# Mutating a nanobody against a MerR family regulator

The target is a MerR family transcriptional regulator from Mucispirillum.

Target sequence: MIDKFYKIGEVSKMLDLPASTLRYWENQFKQLKPVKSTGGQRFYTSKHIYLLEQLKDMLHNERYTIEGAKQRIKEIIANKENAEIKAEVNNSSITENTETNPYSKEELKNELKEILLLLQ

Starting nanobody, numbered sequentially along its chain: QVQLQESGGGLVQAGGSLRLSCAASGRTDDIYKMGWFRQAPGKEREFVAAILIITGTTYDADSVKGRFAISRDNAKNTVYLQMNSLKPEDTAVYYCAASETGKDVRSVGGYDYWGQGTQVTVSS

Co-folded model of the target and the binder:
Amino acid sequence: MIDKFYKIGEVSKMLDLPASTLRYWENQFKQLKPVKSTGGQRFYTSKHIYLLEQLKDMLHNERYTIEGAKQRIKEIIANKENAEIKAEVNNSSITENTETNPYSKEELKNELKEILLLLQ
Amino acid sequence: QVQLQESGGGLVQAGGSLRLSCAASGRTDDIYKMGWFRQAPGKEREFVAAILIITGTTYDADSVKGRFAISRDNAKNTVYLQMNSLKPEDTAVYYCAASETGKDVRSVGGYDYWGQGTQVTVSS
């Protein structure tokens, strides 16, 4: 499954969270570490956004401690990985989306290539 | 600059089902969440369900949990509310709402764009 990539400013706006909070959580939760380019630019996938959404609910709405949230995040990741494996087996169709992106065509190509190299 | 258009409302017997649709148009690229609210006569507008467009994460009100399901189309411009096991107390005008942020998912104040509403009437 090919995932879309988001910069920290986009994630901050979407989640209504300061970038400093995103960086703090990145340090507290290993699973939230974004993909970084050689220039230090953070790139988030939809999986990161999903975990950040869950974490926001836990810490802001459900009164979890950081330690409690760490354990819950492990459970969420395990359950999501199982669901993704079943979905790939049962459904091999992938719908491609075209989205407007603030990057230039060449910048996007270079950033994506760098991210793909880092993921391997 | 986002326009929302609801459809699918109507009259249905208790125990029946309806599916509401909400199509977003205009500057839709920045929409992060969409949701449904409802307002019965003499009552305040209340949260029903919401979906975070990128991840598909859903939220629903306790009063509809297990009976209503929100979903989205592949283009992420249309959301649906599947309403099953309808009760007379579900009678209301249902409003579609959208926002560019995840602020206050369950509250009217968290949404910037609103549709005109569609009437759902559940008879005994």

All structures and outcomes here are a model's predictions, plausible but never measured.

## Round 1: alanine in place of Leu52, lysine in place of Glu100

The binder's Leu52, in CDR2, rests against target Glu53, and its Glu100, in CDR3, forms a salt bridge with target Lys13. What happens with alanine at 52 and lysine at 100?

The variant is expected to be a stronger binder and becomes the running best. Ala52 only grazes target Glu53, and Lys100 has no lasting contact. The pose shifts: binder Tyr32 gains packing on target Leu15, and binder Arg106 forms a salt bridge with target Asp57, while binder Tyr59 loses its hydrogen bond and packing there. The new contacts may outweigh the losses, but neither mutation can be credited alone.

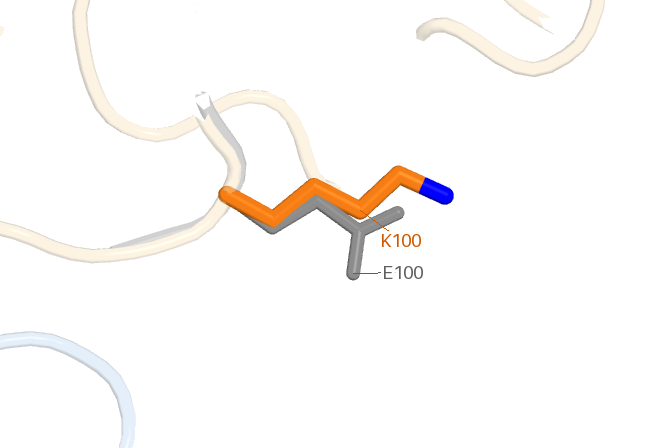
Lysine (orange) in place of Glu100 (gray), with the old binder laid onto the new pose and no target residue (blue in close-ups) near enough to draw. Each close-up shows one of several predicted models, with close polar atoms joined by dashes; the text counts only contacts that most of the models share.

## Round 2: isoleucine in place of Thr57

The binder's Thr57, in CDR2, hydrogen-bonds to target Glu53. How does isoleucine, also branched, fare here?

It is expected to give a much weaker binder, with no reliable placement on the target. Isoleucine has no hydroxyl, so it probably leaves the carboxylate short of a partner.

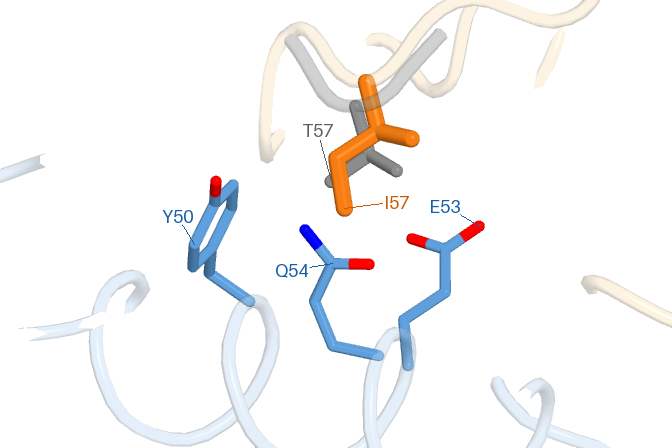
Isoleucine in place of Thr57, with target Tyr50, Glu53 and Gln54.

## Round 3: valine in place of Tyr59

In the running best, CDR2's Tyr59 only brushes target Glu53 and Asp57. What does valine do there?

A much weaker binder is expected, and its pose is uncertain. Such light contacts do not explain so large a loss.

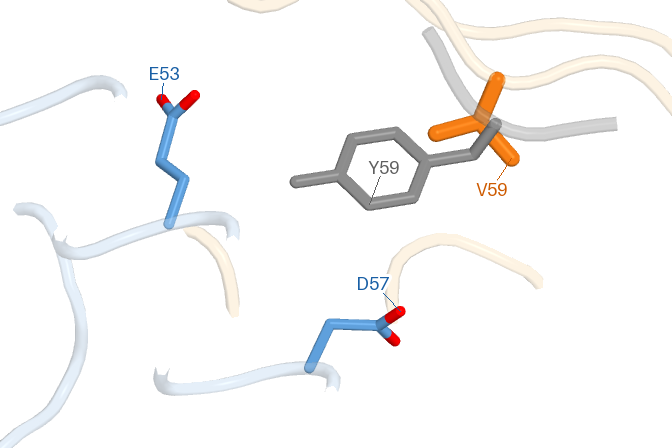
Valine in place of Tyr59, with target Glu53 and Asp57.

## Round 4: methionine in place of Gly102

The backbone of Gly102, in the binder's CDR3, hydrogen-bonds to target Lys56 and to the backbone of target Met14. What follows from putting methionine here?

The result is expected to be a far weaker binder, with no convincing pose. Backbone bonds require a close approach, which a side chain may obstruct.

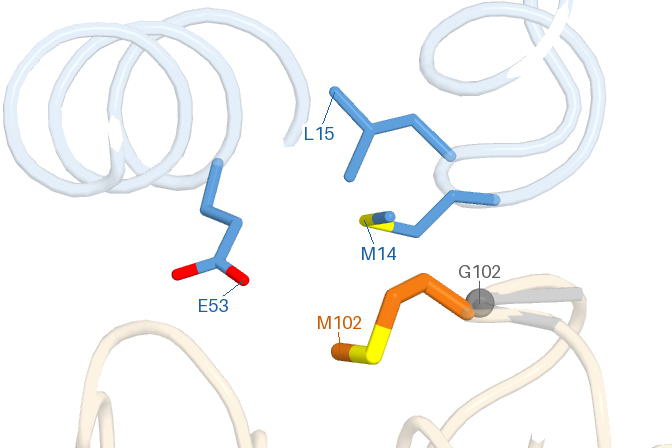
Methionine in place of Gly102, laid onto the earlier pose, with target Met14, Leu15 and Glu53.

## Round 5: aspartate in place of Gly102 and Arg106

Binder Gly102 bonds through its backbone to target Met14 and Lys56, while binder Arg106 pairs with target Asp57. What if both become aspartate?

This design is expected to be a much weaker binder, and the model cannot place it confidently. Asp102 may crowd the backbone bonds, and Asp106 would turn attraction into repulsion. Their shares cannot be separated.

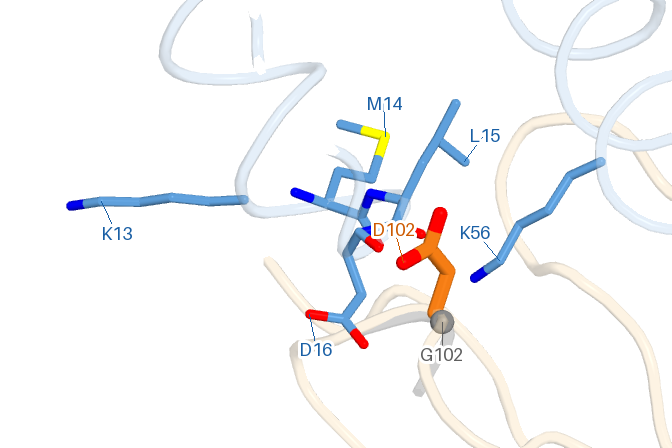
Aspartate in place of Gly102, laid onto the earlier pose, with target Lys13, Met14, Leu15, Asp16 and Lys56.

## Round 6: arginine in place of Tyr32

Tyr32, in the binder's CDR1, lies against target Met14, Leu15 and Glu53, and hydrogen-bonds to that glutamate. How does arginine compare?

Arginine is expected to make a far weaker binder, with no clear pose. It could pair with glutamate, but its flexible, charged side chain probably suits the neighboring nonpolar patch poorly.

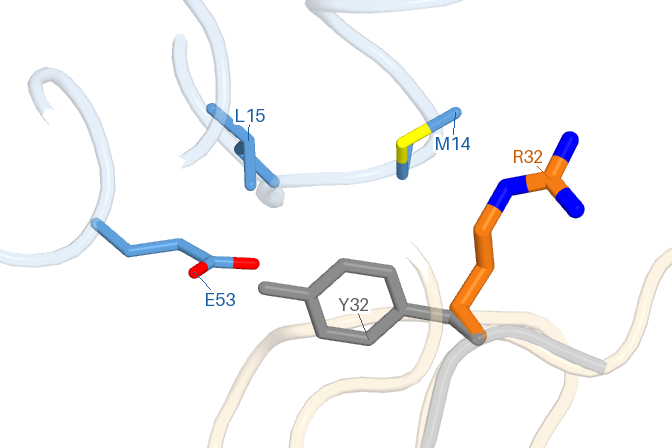
Arginine in place of Tyr32, laid onto the earlier pose, with target Met14, Leu15 and Glu53.

## Round 7: glutamine in place of Ile54, histidine in place of Thr57

In CDR2, Ile54 nestles against target Tyr6 and Met14, and Thr57 hydrogen-bonds to target Glu53. What do glutamine at 54 and histidine at 57 bring?

Together they are expected to yield a much weaker binder, whose position is unresolved. Glutamine may be too polar for that patch, and histidine too bulky to reproduce threonine's bond. Either could be responsible.

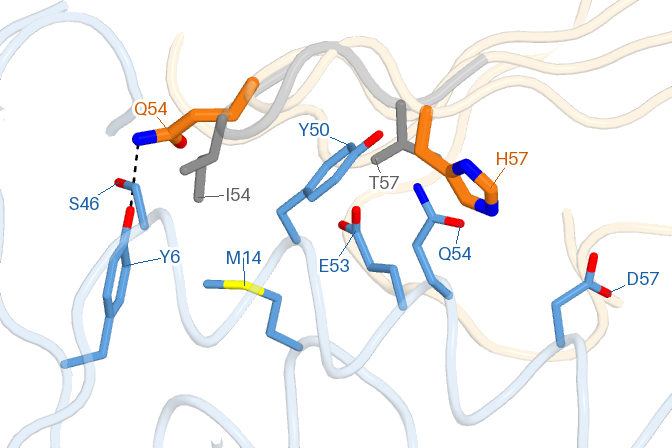
Glutamine in place of Ile54 and histidine in place of Thr57, with target Tyr6, Met14, Ser46, Tyr50, Glu53, Gln54 and Asp57.

## Round 8: phenylalanine in place of Tyr32

Binder Tyr32 sets its ring against target Met14 and Leu15 and bonds to target Glu53. What happens with phenylalanine, which keeps only the ring?

A far weaker binder is expected, without a dependable pose. Only the hydroxyl is removed, so the hydrogen bond probably matters greatly. Together with the arginine result, this suggests the site needs both ring and donor.

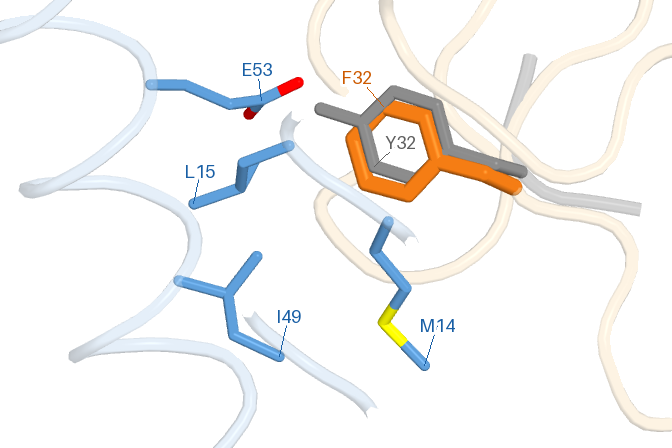
Phenylalanine in place of Tyr32, with target Met14, Leu15, Ile49 and Glu53.

## Round 9: phenylalanine in place of Tyr32, glycine in place of Thr55

Like binder Tyr32, CDR2's Thr55 hydrogen-bonds to target Glu53, and it also sits against target Ile49, Tyr50 and Glu53. How does phenylalanine at 32 fare with glycine at 55?

The pair is expected to produce a much weaker binder, with no settled pose. Two hydroxyls and some packing disappear, but Phe32 alone already causes a large loss, so glycine's effect is unknown.

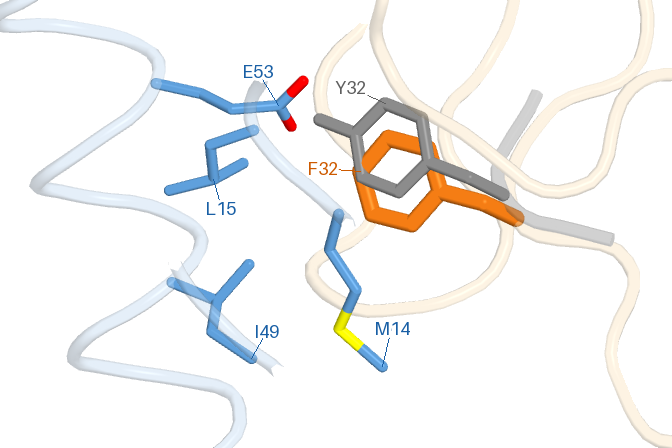
Phenylalanine in place of Tyr32, with target Met14, Leu15, Ile49 and Glu53.

## Round 10: alanine in place of Tyr59

Binder Tyr59 makes only glancing contact with target Glu53 and Asp57. What does trimming it to alanine do?

The trimmed design is expected to be a far weaker binder, and its placement is doubtful. As with valine, the contacts offer little explanation, though the ring may support nearby binder residues.

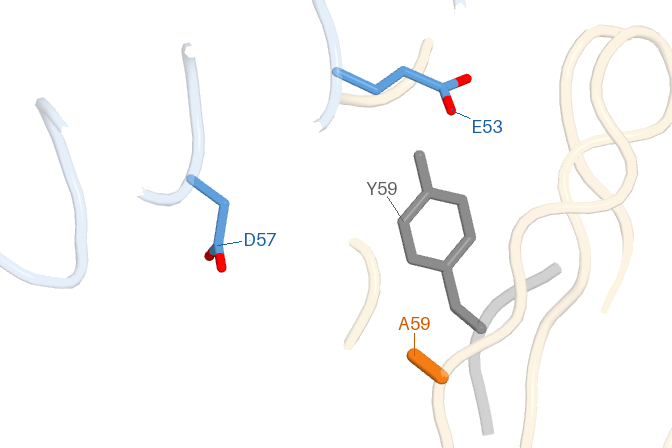
Alanine in place of Tyr59, with target Glu53 and Asp57.

## Round 11: phenylalanine in place of Tyr32, lysine in place of Tyr59

Binder Tyr32 bonds to target Glu53, and binder Tyr59 skims Glu53 and Asp57. What comes of phenylalanine at 32 with lysine at 59?

Expect a much weaker binder, for which no trustworthy pose emerges. Lysine might suit the acidic surface, but any benefit fails to offset the missing hydroxyl at 32.

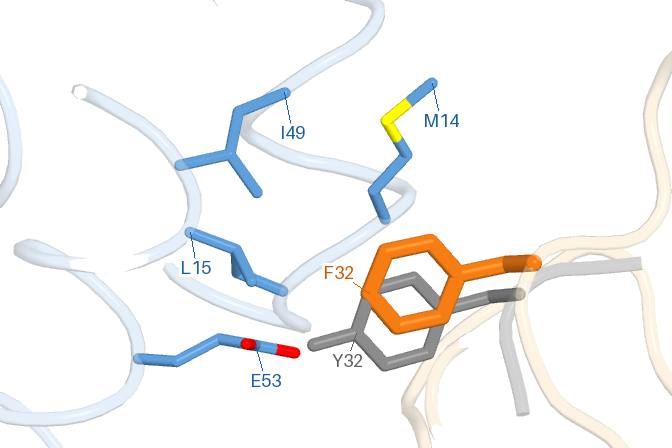
Phenylalanine in place of Tyr32, with target Met14, Leu15, Ile49 and Glu53.

## Round 12: arginine in place of Tyr32 and Lys103

Binder Tyr32 touches target Met14, Leu15 and Glu53, while Lys103, in CDR3, leans on target Asp16. What if both become arginine?

This variant is expected to be a far weaker binder and has no assured pose. Arg32 could account for that by itself, leaving the charge-preserving mutation at 103 unjudged.

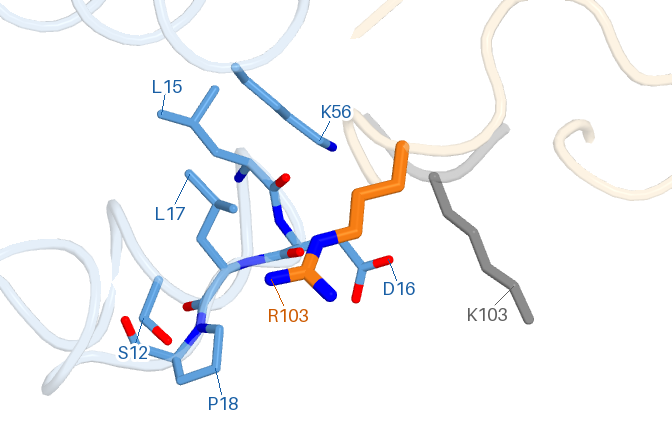
Arginine in place of Lys103, laid onto the earlier pose, with target Ser12, Leu15, Asp16, Leu17, Pro18 and Lys56.

## Round 13: glycine in place of Ser99

The binder's Ser99, in CDR3, has no persistent contact with the target. What does glycine change?

With glycine, the design is expected to be a stronger binder, and it becomes the running best, keeping Ala52 and Lys100. Gly99 makes no lasting contact either, but the pose shifts, bringing binder Thr57 against target Glu53 and binder Tyr59 against target Asp57. Glycine's backbone freedom may let the loop settle more favorably.

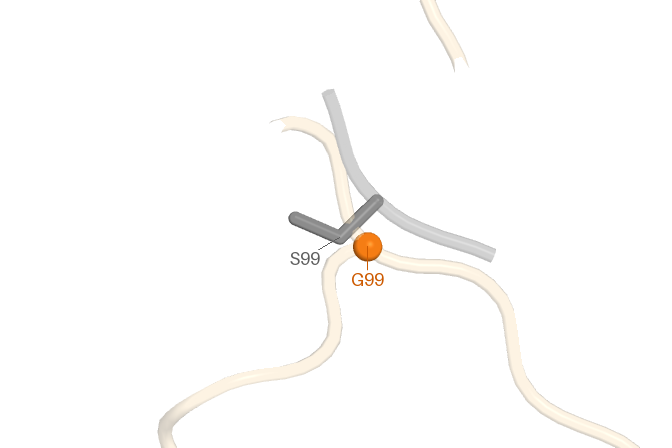
Glycine in place of Ser99, with no target residue near enough to draw.

## Round 14: phenylalanine in place of Tyr32, aspartate in place of Tyr59

Binder Tyr32 still covers target Met14 and Leu15 and bonds to Glu53, and binder Tyr59 now rests on target Asp57. How do phenylalanine at 32 and aspartate at 59 fare?

They are expected to make a much weaker binder than the running best, with no credible pose. The hydroxyl at 32 is gone, and Asp59 would face a like charge. Both may contribute.

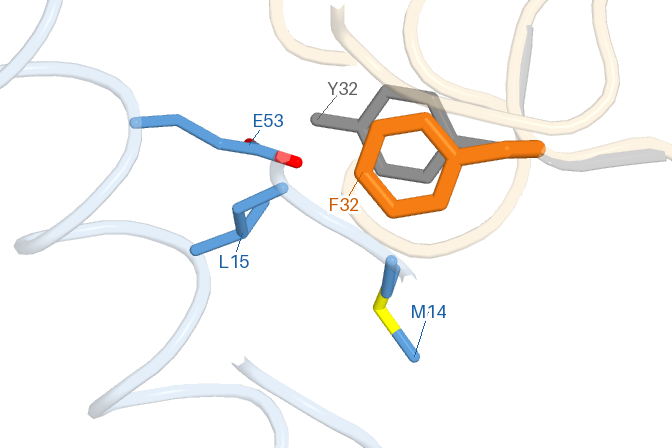
Phenylalanine in place of Tyr32, laid onto the earlier pose, with target Met14, Leu15 and Glu53.

## Round 15: phenylalanine in place of Gly102

Binder Gly102 retains its backbone bonds to target Met14 and Lys56. What does phenylalanine do here?

A far weaker binder is expected, and the model finds no firm pose. Flexible, acidic and aromatic replacements have all accompanied large losses, suggesting a need for glycine's small size or backbone freedom.

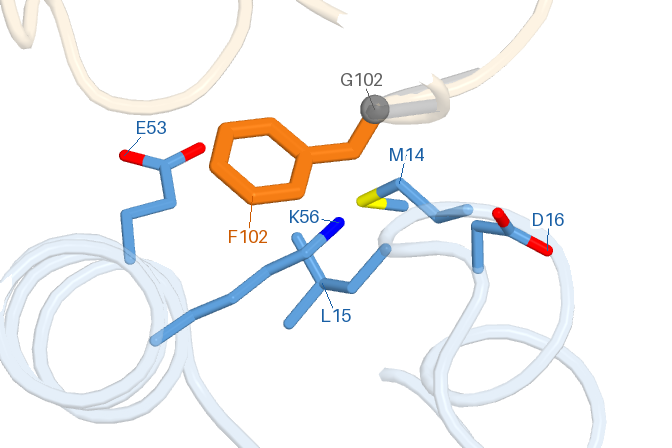
Phenylalanine in place of Gly102, laid onto the earlier pose, with target Met14, Leu15, Asp16, Glu53 and Lys56.

## Round 16: histidine in place of Lys103

Binder Lys103 lies against target Asp16. How does histidine compare?

Histidine is expected to give a much weaker binder, with an uncertain pose. Shorter and mostly uncharged, it may complement the aspartate less well, although lysine shows no salt bridge there.

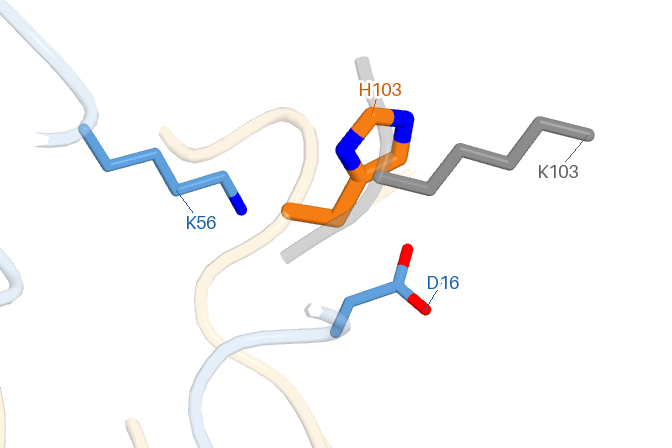
Histidine in place of Lys103, with target Asp16 and Lys56.

## The overall best

The design from round 13, carrying Ala52, Gly99 and Lys100, is expected to be a much stronger binder than the starting nanobody. Its interface is modelled with moderate confidence.

Final sequence: QVQLQESGGGLVQAGGSLRLSCAASGRTDDIYKMGWFRQAPGKEREFVAAIAIITGTTYDADSVKGRFAISRDNAKNTVYLQMNSLKPEDTAVYYCAAGKTGKDVRSVGGYDYWGQGTQVTVSS

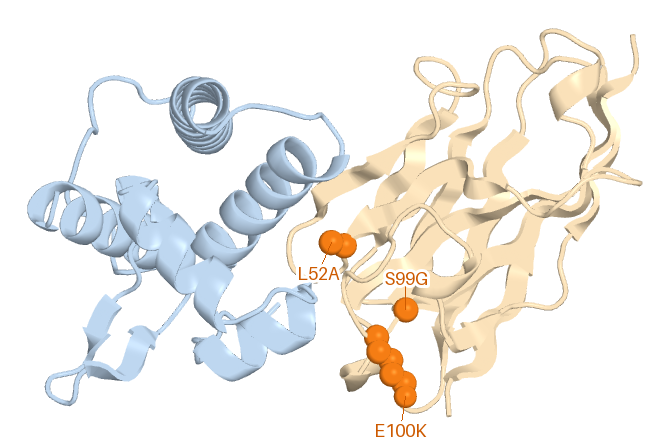
The whole final complex, with the target pale blue, the binder pale orange and the side chains that differ from the start as orange spheres.

## What this target wants

The predictions favor hydroxyls around the target's helical Glu53, supplied by binder Tyr32, Thr55 and Thr57, the last also bonding to target Gln54. They favor nonpolar packing beside these bonds: binder Tyr32 on target Met14 and Leu15, and binder Ile54 on target Tyr6 and Met14. Glycine is preferred at binder position 102, where the backbone meets target Met14 and Lys56. Binder Tyr59 and Arg106 attend target Asp57, and binder Lys103 meets target Asp16. Support for Ile54, Thr55 and Arg106 is less direct, since none was mutated alone.

The predictions disfavor losing the hydroxyl at binder position 32 or 57, adding a side chain at 102, shrinking Tyr59, or putting histidine in place of Lys103. Both predicted gains come with a shifted pose, from new residues that have little or no contact with the target themselves.